Q: A tryptophan sits among the strands of this site on the reductase component of p-hydroxyphenylacetate 3-hydroxylase from Dermatophilus congolensis.

The target is: MNHDVTMSSGHLVAPDEYRHAMRRVAAGVSVLTTTDGRHDLAMTLNSVTSVSLDPPLQLAVIHNEARCLEALQESKHWIINVLPASARSLATRFAEVGRPSFGQLDRVDHSRSAEDLACLDVAIARFHCRLWAQYPGGDHTIVVGSVVRVEVPVVVGPGLFTYRGEMRSVD

The starting 74-residue minibinder is: SDLADLSDDEIYAIFMQVVVQMFAELLQKAMAEHPGIIGTEEFHEIVQKEWAKYMKSHPENWEKFKKEFREAFS

Predicted complex (target, then binder):
Amino acid sequence: MNHDVTMSSGHLVAPDEYRHAMRRVAAGVSVLTTTDGRHDLAMTLNSVTSVSLDPPLQLAVIHNEARCLEALQESKHWIINVLPASARSLATRFAEVGRPSFGQLDRVDHSRSAEDLACLDVAIARFHCRLWAQYPGGDHTIVVGSVVRVEVPVVVGPGLFTYRGEMRSVD
Amino acid sequence: SDLADLSDDEIYAIFMQVVVQMFAELLQKAMAEHPGIIGTEEFHEIVQKEWAKYMKSHPENWEKFKKEFREAFS
Repeated sequence: MNHDVTMSSGHLVAPDEYRHAMRRVAAGVSVLTTTDGRHDLAMTLNSVTSVSLDPPLQLAVIHNEARCLEALQESKHWIINVLPASARSLATRFAEVGRPSFGQLDRVDHSRSAEDLACLDVAIARFHCRLWAQYPGGDHTIVVGSVVRVEVPVVVGPGLFTYRGEMRSVD
Repeated sequence: SDLADLSDDEIYAIFMQVVVQMFAELLQKAMAEHPGIIGTEEFHEIVQKEWAKYMKSHPENWEKFKKEFREAFS
């Protein structure tokens, strides 16, 4: 078969999809780390979604004006650092608008990846991503990464999530 | 949490989660239907073409979602 790919027959938001989306408002919180070639950059995300296991693909939705978007488009690599509830202050820090490019990871414990990106020590999971494709999403860009390495450090405690823009613990 | 009190921006964030899920399903379907070309330019053109149909109606889809959200929780 050639190019016949269609969206679901439900095309618009159906009542069941609407109710399903309501349950998903409590998305997990992660910090994306990447580089602009000079500085480590970090931003808080709550839109990370797994698409496929084989090939291993993960997507994130990033506002078109985000500095990290331009940086990862150039570096082609990023890390998704999934946060525990104990890292709430870090999530708040990297969600702040207007941060300078320098010193973003000051006093934030981390190691370095093979691509020389920051791996946050506090993360309960890390996904090392290479840019696979990107697609427009209005004022956001849907970024799809191939996952080249996964780390699951030993951690204790519940994950961090957001609900209505507020950070909360689950489990 | 009072869903009747959400701002338009907060409702839009919920809408975008639905949009992302729809895109994920579209991509998964394309991969299932075209496994031999995954990751090629031809594959991405198929995905871009199908996704563009949705994004062309994005303003109307957003307005409909917002209206139905307000009606369900007013």

What kind of evidence is there?

A: All structures and binding effects here are computed predictions, not experimental findings. Each trial alters the incumbent, the best design so far.

Q: How would you characterise the binding outcome of Y12L+L27I+F69L?

A: Predicted binding is greatly impaired. In helix 1, binder Leu27 touches target Val51, Trp132 and Val144, whereas isoleucine keeps only Val51. Binder position 69 loses target Tyr18, and position 12 its faint touch on target Asp139. Lost hydrophobic packing may be responsible, but no change is isolated.

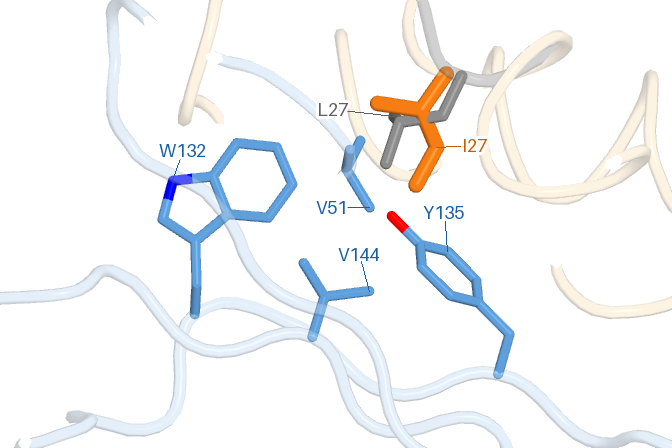
L27I beside target Val51, Trp132, Tyr135 and Val144, with the old side chain gray, the new orange and target residues blue. Only one of the repeated predictions is pictured each time, with dashes for its possible hydrogen bonds; the text counts only contacts that most of the models share.

Q: In what direction, if any, would E10D+V20I+F43V move binding?

A: Sharply downward, in the prediction. Originally, binder Val20 meets target Leu59 and Val61, binder Phe43 meets target Trp132, and binder Glu10 grazes target Arg164. The variant cannot be placed reliably, so its contacts are unknown.

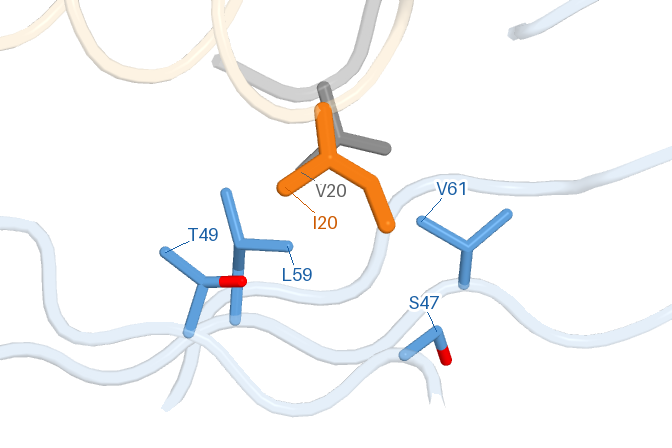
V20I with target Ser47, Thr49, Leu59 and Val61.

Q: How should I11V rank against the incumbent?

A: Below it in predicted binding. Neither side chain at this helix 1 position holds a target contact. The binder shifts and its Met55 leaves target Gly137, but the contacts do not explain why.

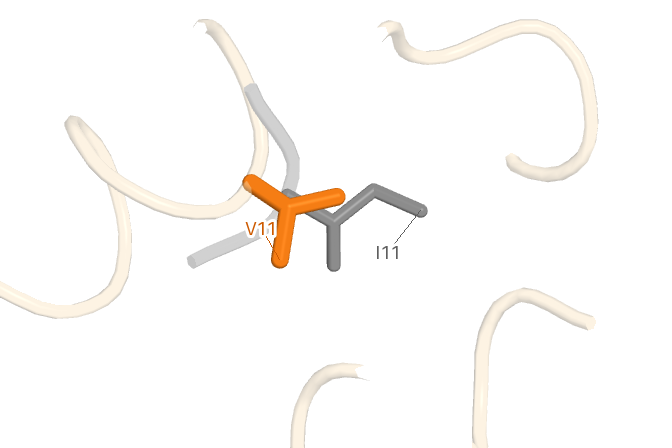
I11V, with no target residue near enough to draw.

Q: Would Q48A count as affinity-maturing?

A: No, predicted affinity stays about flat. In helix 2, binder Gln48 skims target Gln134 and Tyr135, while alanine settles against Tyr135 in a shifted pose. The longer polar side chain seems dispensable, but the change is not kept.

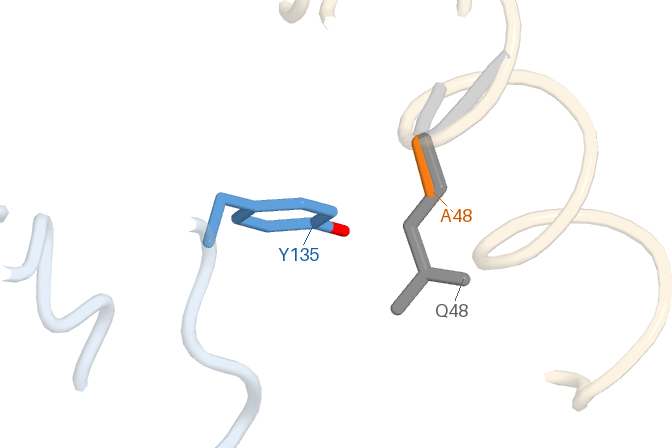
Q48A by target Tyr135, with the old binder laid onto the new pose.

Q: What is the binding outcome of L27E?

A: Severely impaired, as modelled, with no trustworthy placement. Binder Leu27 lies among target Val51, Trp132 and Val144, and burying a charged carboxylate in that nonpolar patch is probably costly.

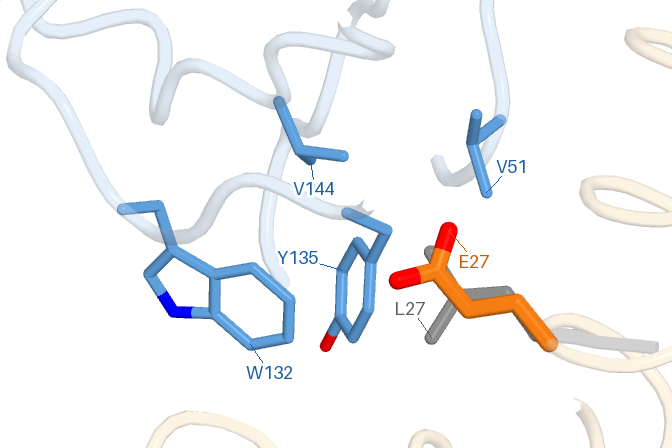
L27E laid onto the earlier pose, among target Val51, Trp132, Tyr135 and Val144.

Q: Which way, if any, would S1L move binding?

A: It is expected to stay about where it is. The pose moves, but neither serine nor leucine at the binder's tip steadily engages the target. Serine stays.

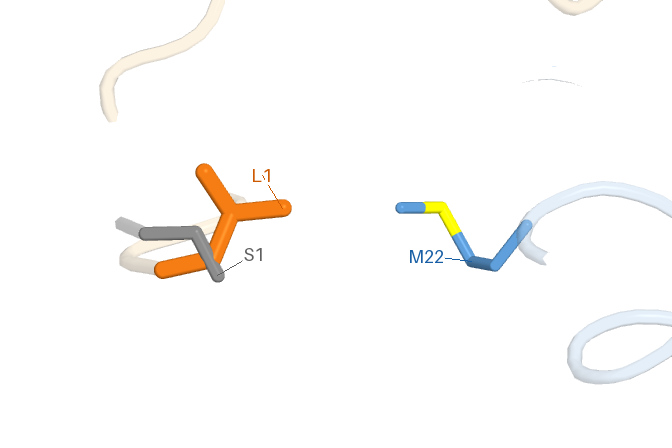
S1L near target Met22, with the old binder laid onto the new pose.

Q: Where does F15S+Q48W+E50L rank?

A: Far below the incumbent in predicted binding. Beforehand, binder Phe15 has no lasting contact, while its Gln48 brushes target Gln134 and Tyr135, and its Glu50 target Val5 and Met7. The variant's pose is too uncertain to reveal a cause.

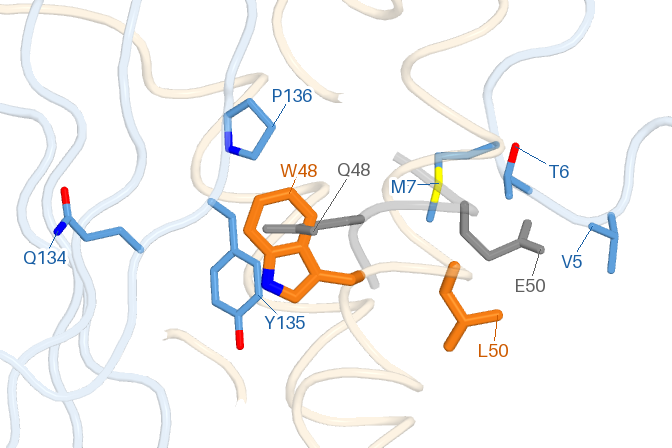
Q48W+E50L with target Val5, Met7, Gln134, Tyr135 and Pro136.

Q: Would F23T mature affinity?

A: No, it erodes predicted affinity. In helix 1, binder Phe23 rests against target Leu59, Tyr135 and Ile142. Threonine loses Tyr135, and binder Leu27 slips off target Trp132. A small polar side chain apparently cannot span this hydrophobic surface as the ring does.

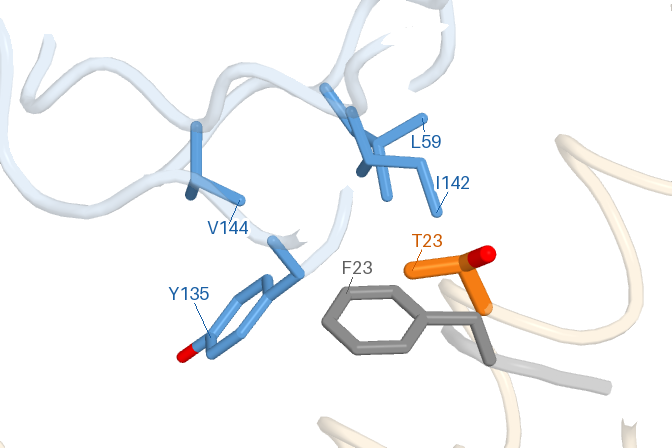
F23T with target Leu59, Tyr135, Ile142 and Val144.

Q: How does binding fare with V20L+H34Y+F65V?

A: It is predicted to be impaired. Binder Leu20 adds target Ser47, Val48 and Thr49 to valine's partners. Binder position 65 trades target Tyr18 for Pro15, Asp16 and Arg19, while binder loop position 34 stays unengaged. Elsewhere, binder Leu27 loses target Trp132, and binder Trp51 its hydrogen bond to target Pro136. Bulk at 20 may displace the binder, though the changes are confounded.

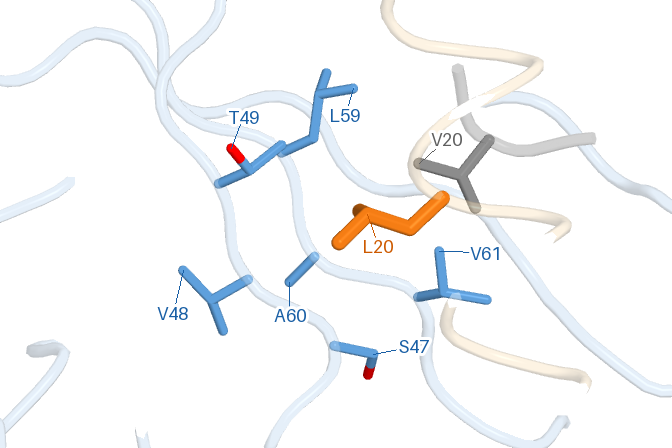
V20L with target Ser47, Val48, Thr49, Leu59 and Val61.

Q: In what direction, if any, does F69V take binding?

A: Steeply downward, as computed. In helix 2, binder Phe69 leans on target Tyr18, while valine finds no steady partner. The binder shifts, bringing its Glu10 near the like-charged target Glu166. Leucine also loses Tyr18, suggesting that the aromatic ring's reach matters.

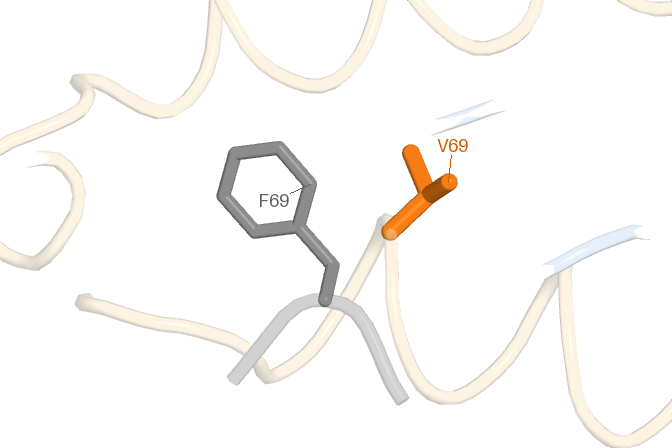
F69V, with the old binder laid onto the new pose and no target residue in drawing range.

Q: How does L3D+I46A+K64Q compare with the incumbent?

A: About level in predicted binding, so the starting design stays. None of the old residues has a steady contact. Now binder Asp3, in a loop, forms salt bridges with target Arg23 and Arg164, binder Ala46 meets target Val5, and binder Gln64 remains free. Lost packing with target Trp132 and a lost hydrogen bond to target Pro136 may offset these gains.

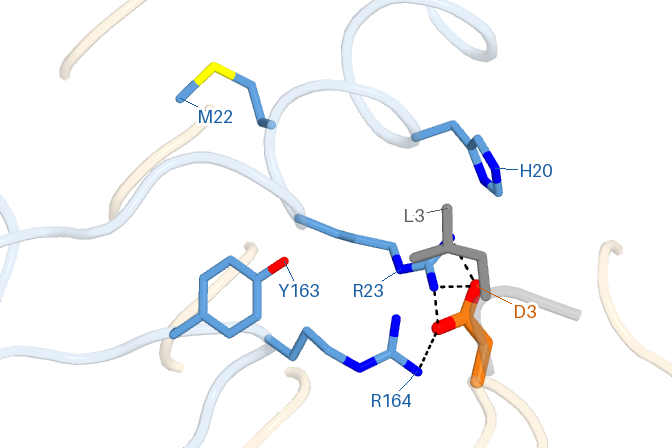
L3D with target His20, Met22, Arg23, Tyr163 and Arg164.

Q: Is D2E+V20G+Q48A affinity-maturing?

A: Yes, it matures predicted affinity and becomes the incumbent. Binder position 2 gives up its backbone hydrogen bond to target Arg164, and binder Ala48 meets target Tyr135. Binder Gly20 only grazes target Thr49, Leu59 and Val61, but its helix 1 neighbours engage: Tyr12 with target His63, Met16 with target Val61, and Gln17 by hydrogen bonding to target Asn46's backbone. Removing valine's bulk may let the helix seat better. Q48A alone is neutral, but neither other change is isolated.

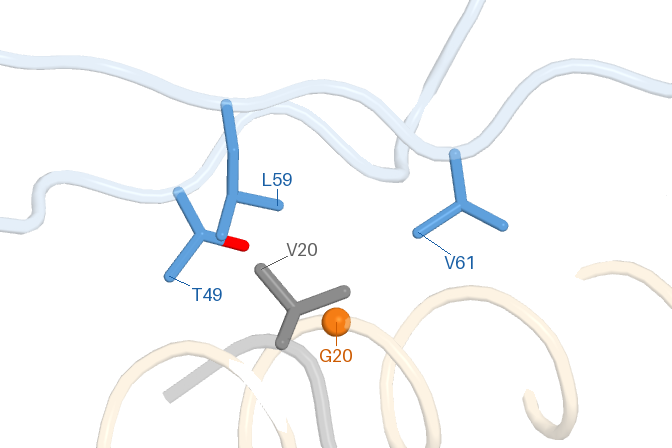
V20G facing target Thr49, Leu59 and Val61.

Q: How would you characterise L27M+I38W+A48F on this incumbent?

A: Predicted binding is greatly impaired. Binder Met27 keeps leucine's partners and adds target Tyr135, binder loop position 38 swaps target Trp132 for Pro55, and binder Phe48 adds target Pro136. Binder Val19 loses target His140. The new side chains may disturb the fit despite their added contacts.

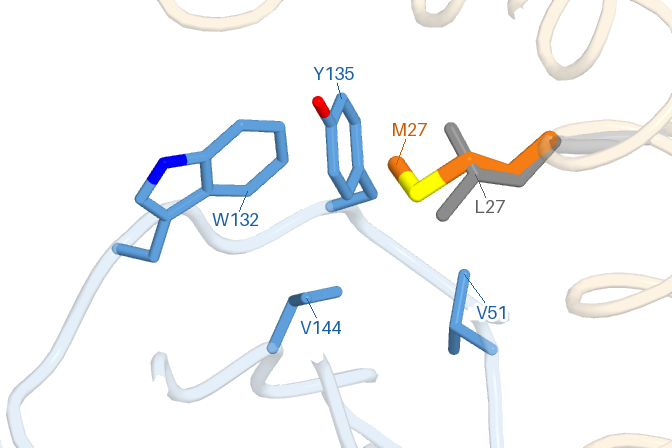
L27M among target Val51, Trp132, Tyr135 and Val144, with the old binder laid onto the new pose.

Q: Which way, if any, would K53P move binding?

A: Upward in the prediction, making this the incumbent. Neither lysine nor proline steadily touches the target. As the pose shifts, binder Tyr12, Gln17 and Trp51 gain packing with target Asp139, Ser47 and Pro136 respectively, while other contacts lapse, including binder Ala48 with target Tyr135. Proline disrupts helical hydrogen bonding, so it may usefully reshape helix 2.

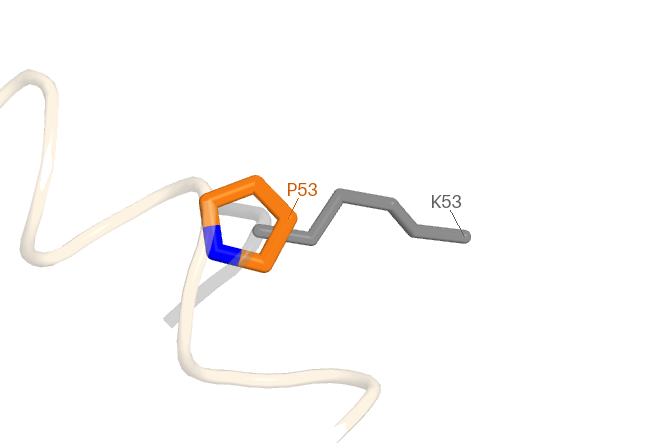
K53P, with no target residue close enough to show.

Q: How should M16V+I38M+H44S be ranked?

A: Roughly level with the incumbent in predicted binding, and it is not kept. Binder Val16 retains target Val61 and His140, and binder Met38 firms up a faint contact with target Pro55. Binder Ser44 loses histidine's contact with target Trp132 but preserves the hydrogen bond to target Tyr135, which may suffice.

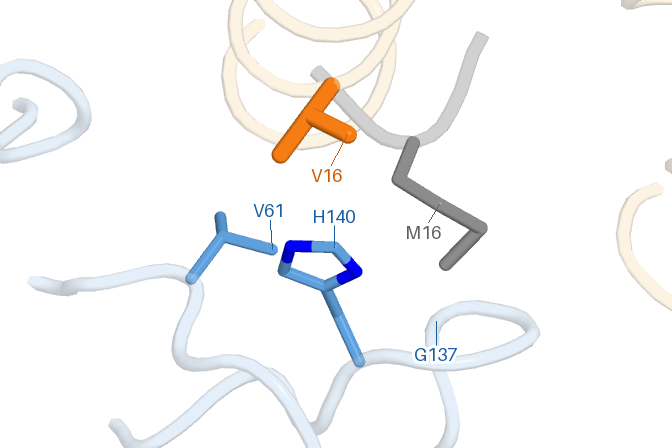
M16V with target Val61, Gly137 and His140.

Q: Which design is best overall?

A: The one carrying D2E+V20G+Q48A+K53P, predicted to bind far better than the start, with a confidently modelled interface.

Its sequence is: SELADLSDDEIYAIFMQVVGQMFAELLQKAMAEHPGIIGTEEFHEIVAKEWAPYMKSHPENWEKFKKEFREAFS

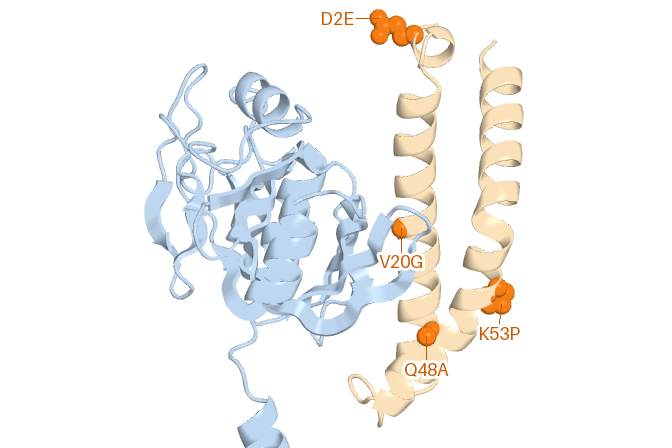
The final complex, with the target pale blue, the binder pale orange and side chains differing from the start as orange spheres.

Q: What does this target want from a binder?

A: The predictions favor hydrophobic coverage of its strands: an aromatic at binder 23 against target Leu59, Tyr135 and Ile142, and leucine at binder 27 against target Val51, Trp132 and Val144. Binder Met16, Met31, Phe43, Val47, Trp51 and Met55 extend that surface. Hydrogen bonds link binder Tyr12 and His44 to target Asp139 and Tyr135, and binder Gln17, Gln28 and Trp51 to the target backbone at Asn46, Val51 and Pro136.

On the binder, they also favor proline at 53, phenylalanine at 69 despite its lack of a steady final contact, and, tentatively, glycine at 20. They disfavor negative charge at 27 and shrinking the rings at 23 or 69. Extra bulk at 20 or 48 looks best avoided too, though that evidence comes only from combined changes.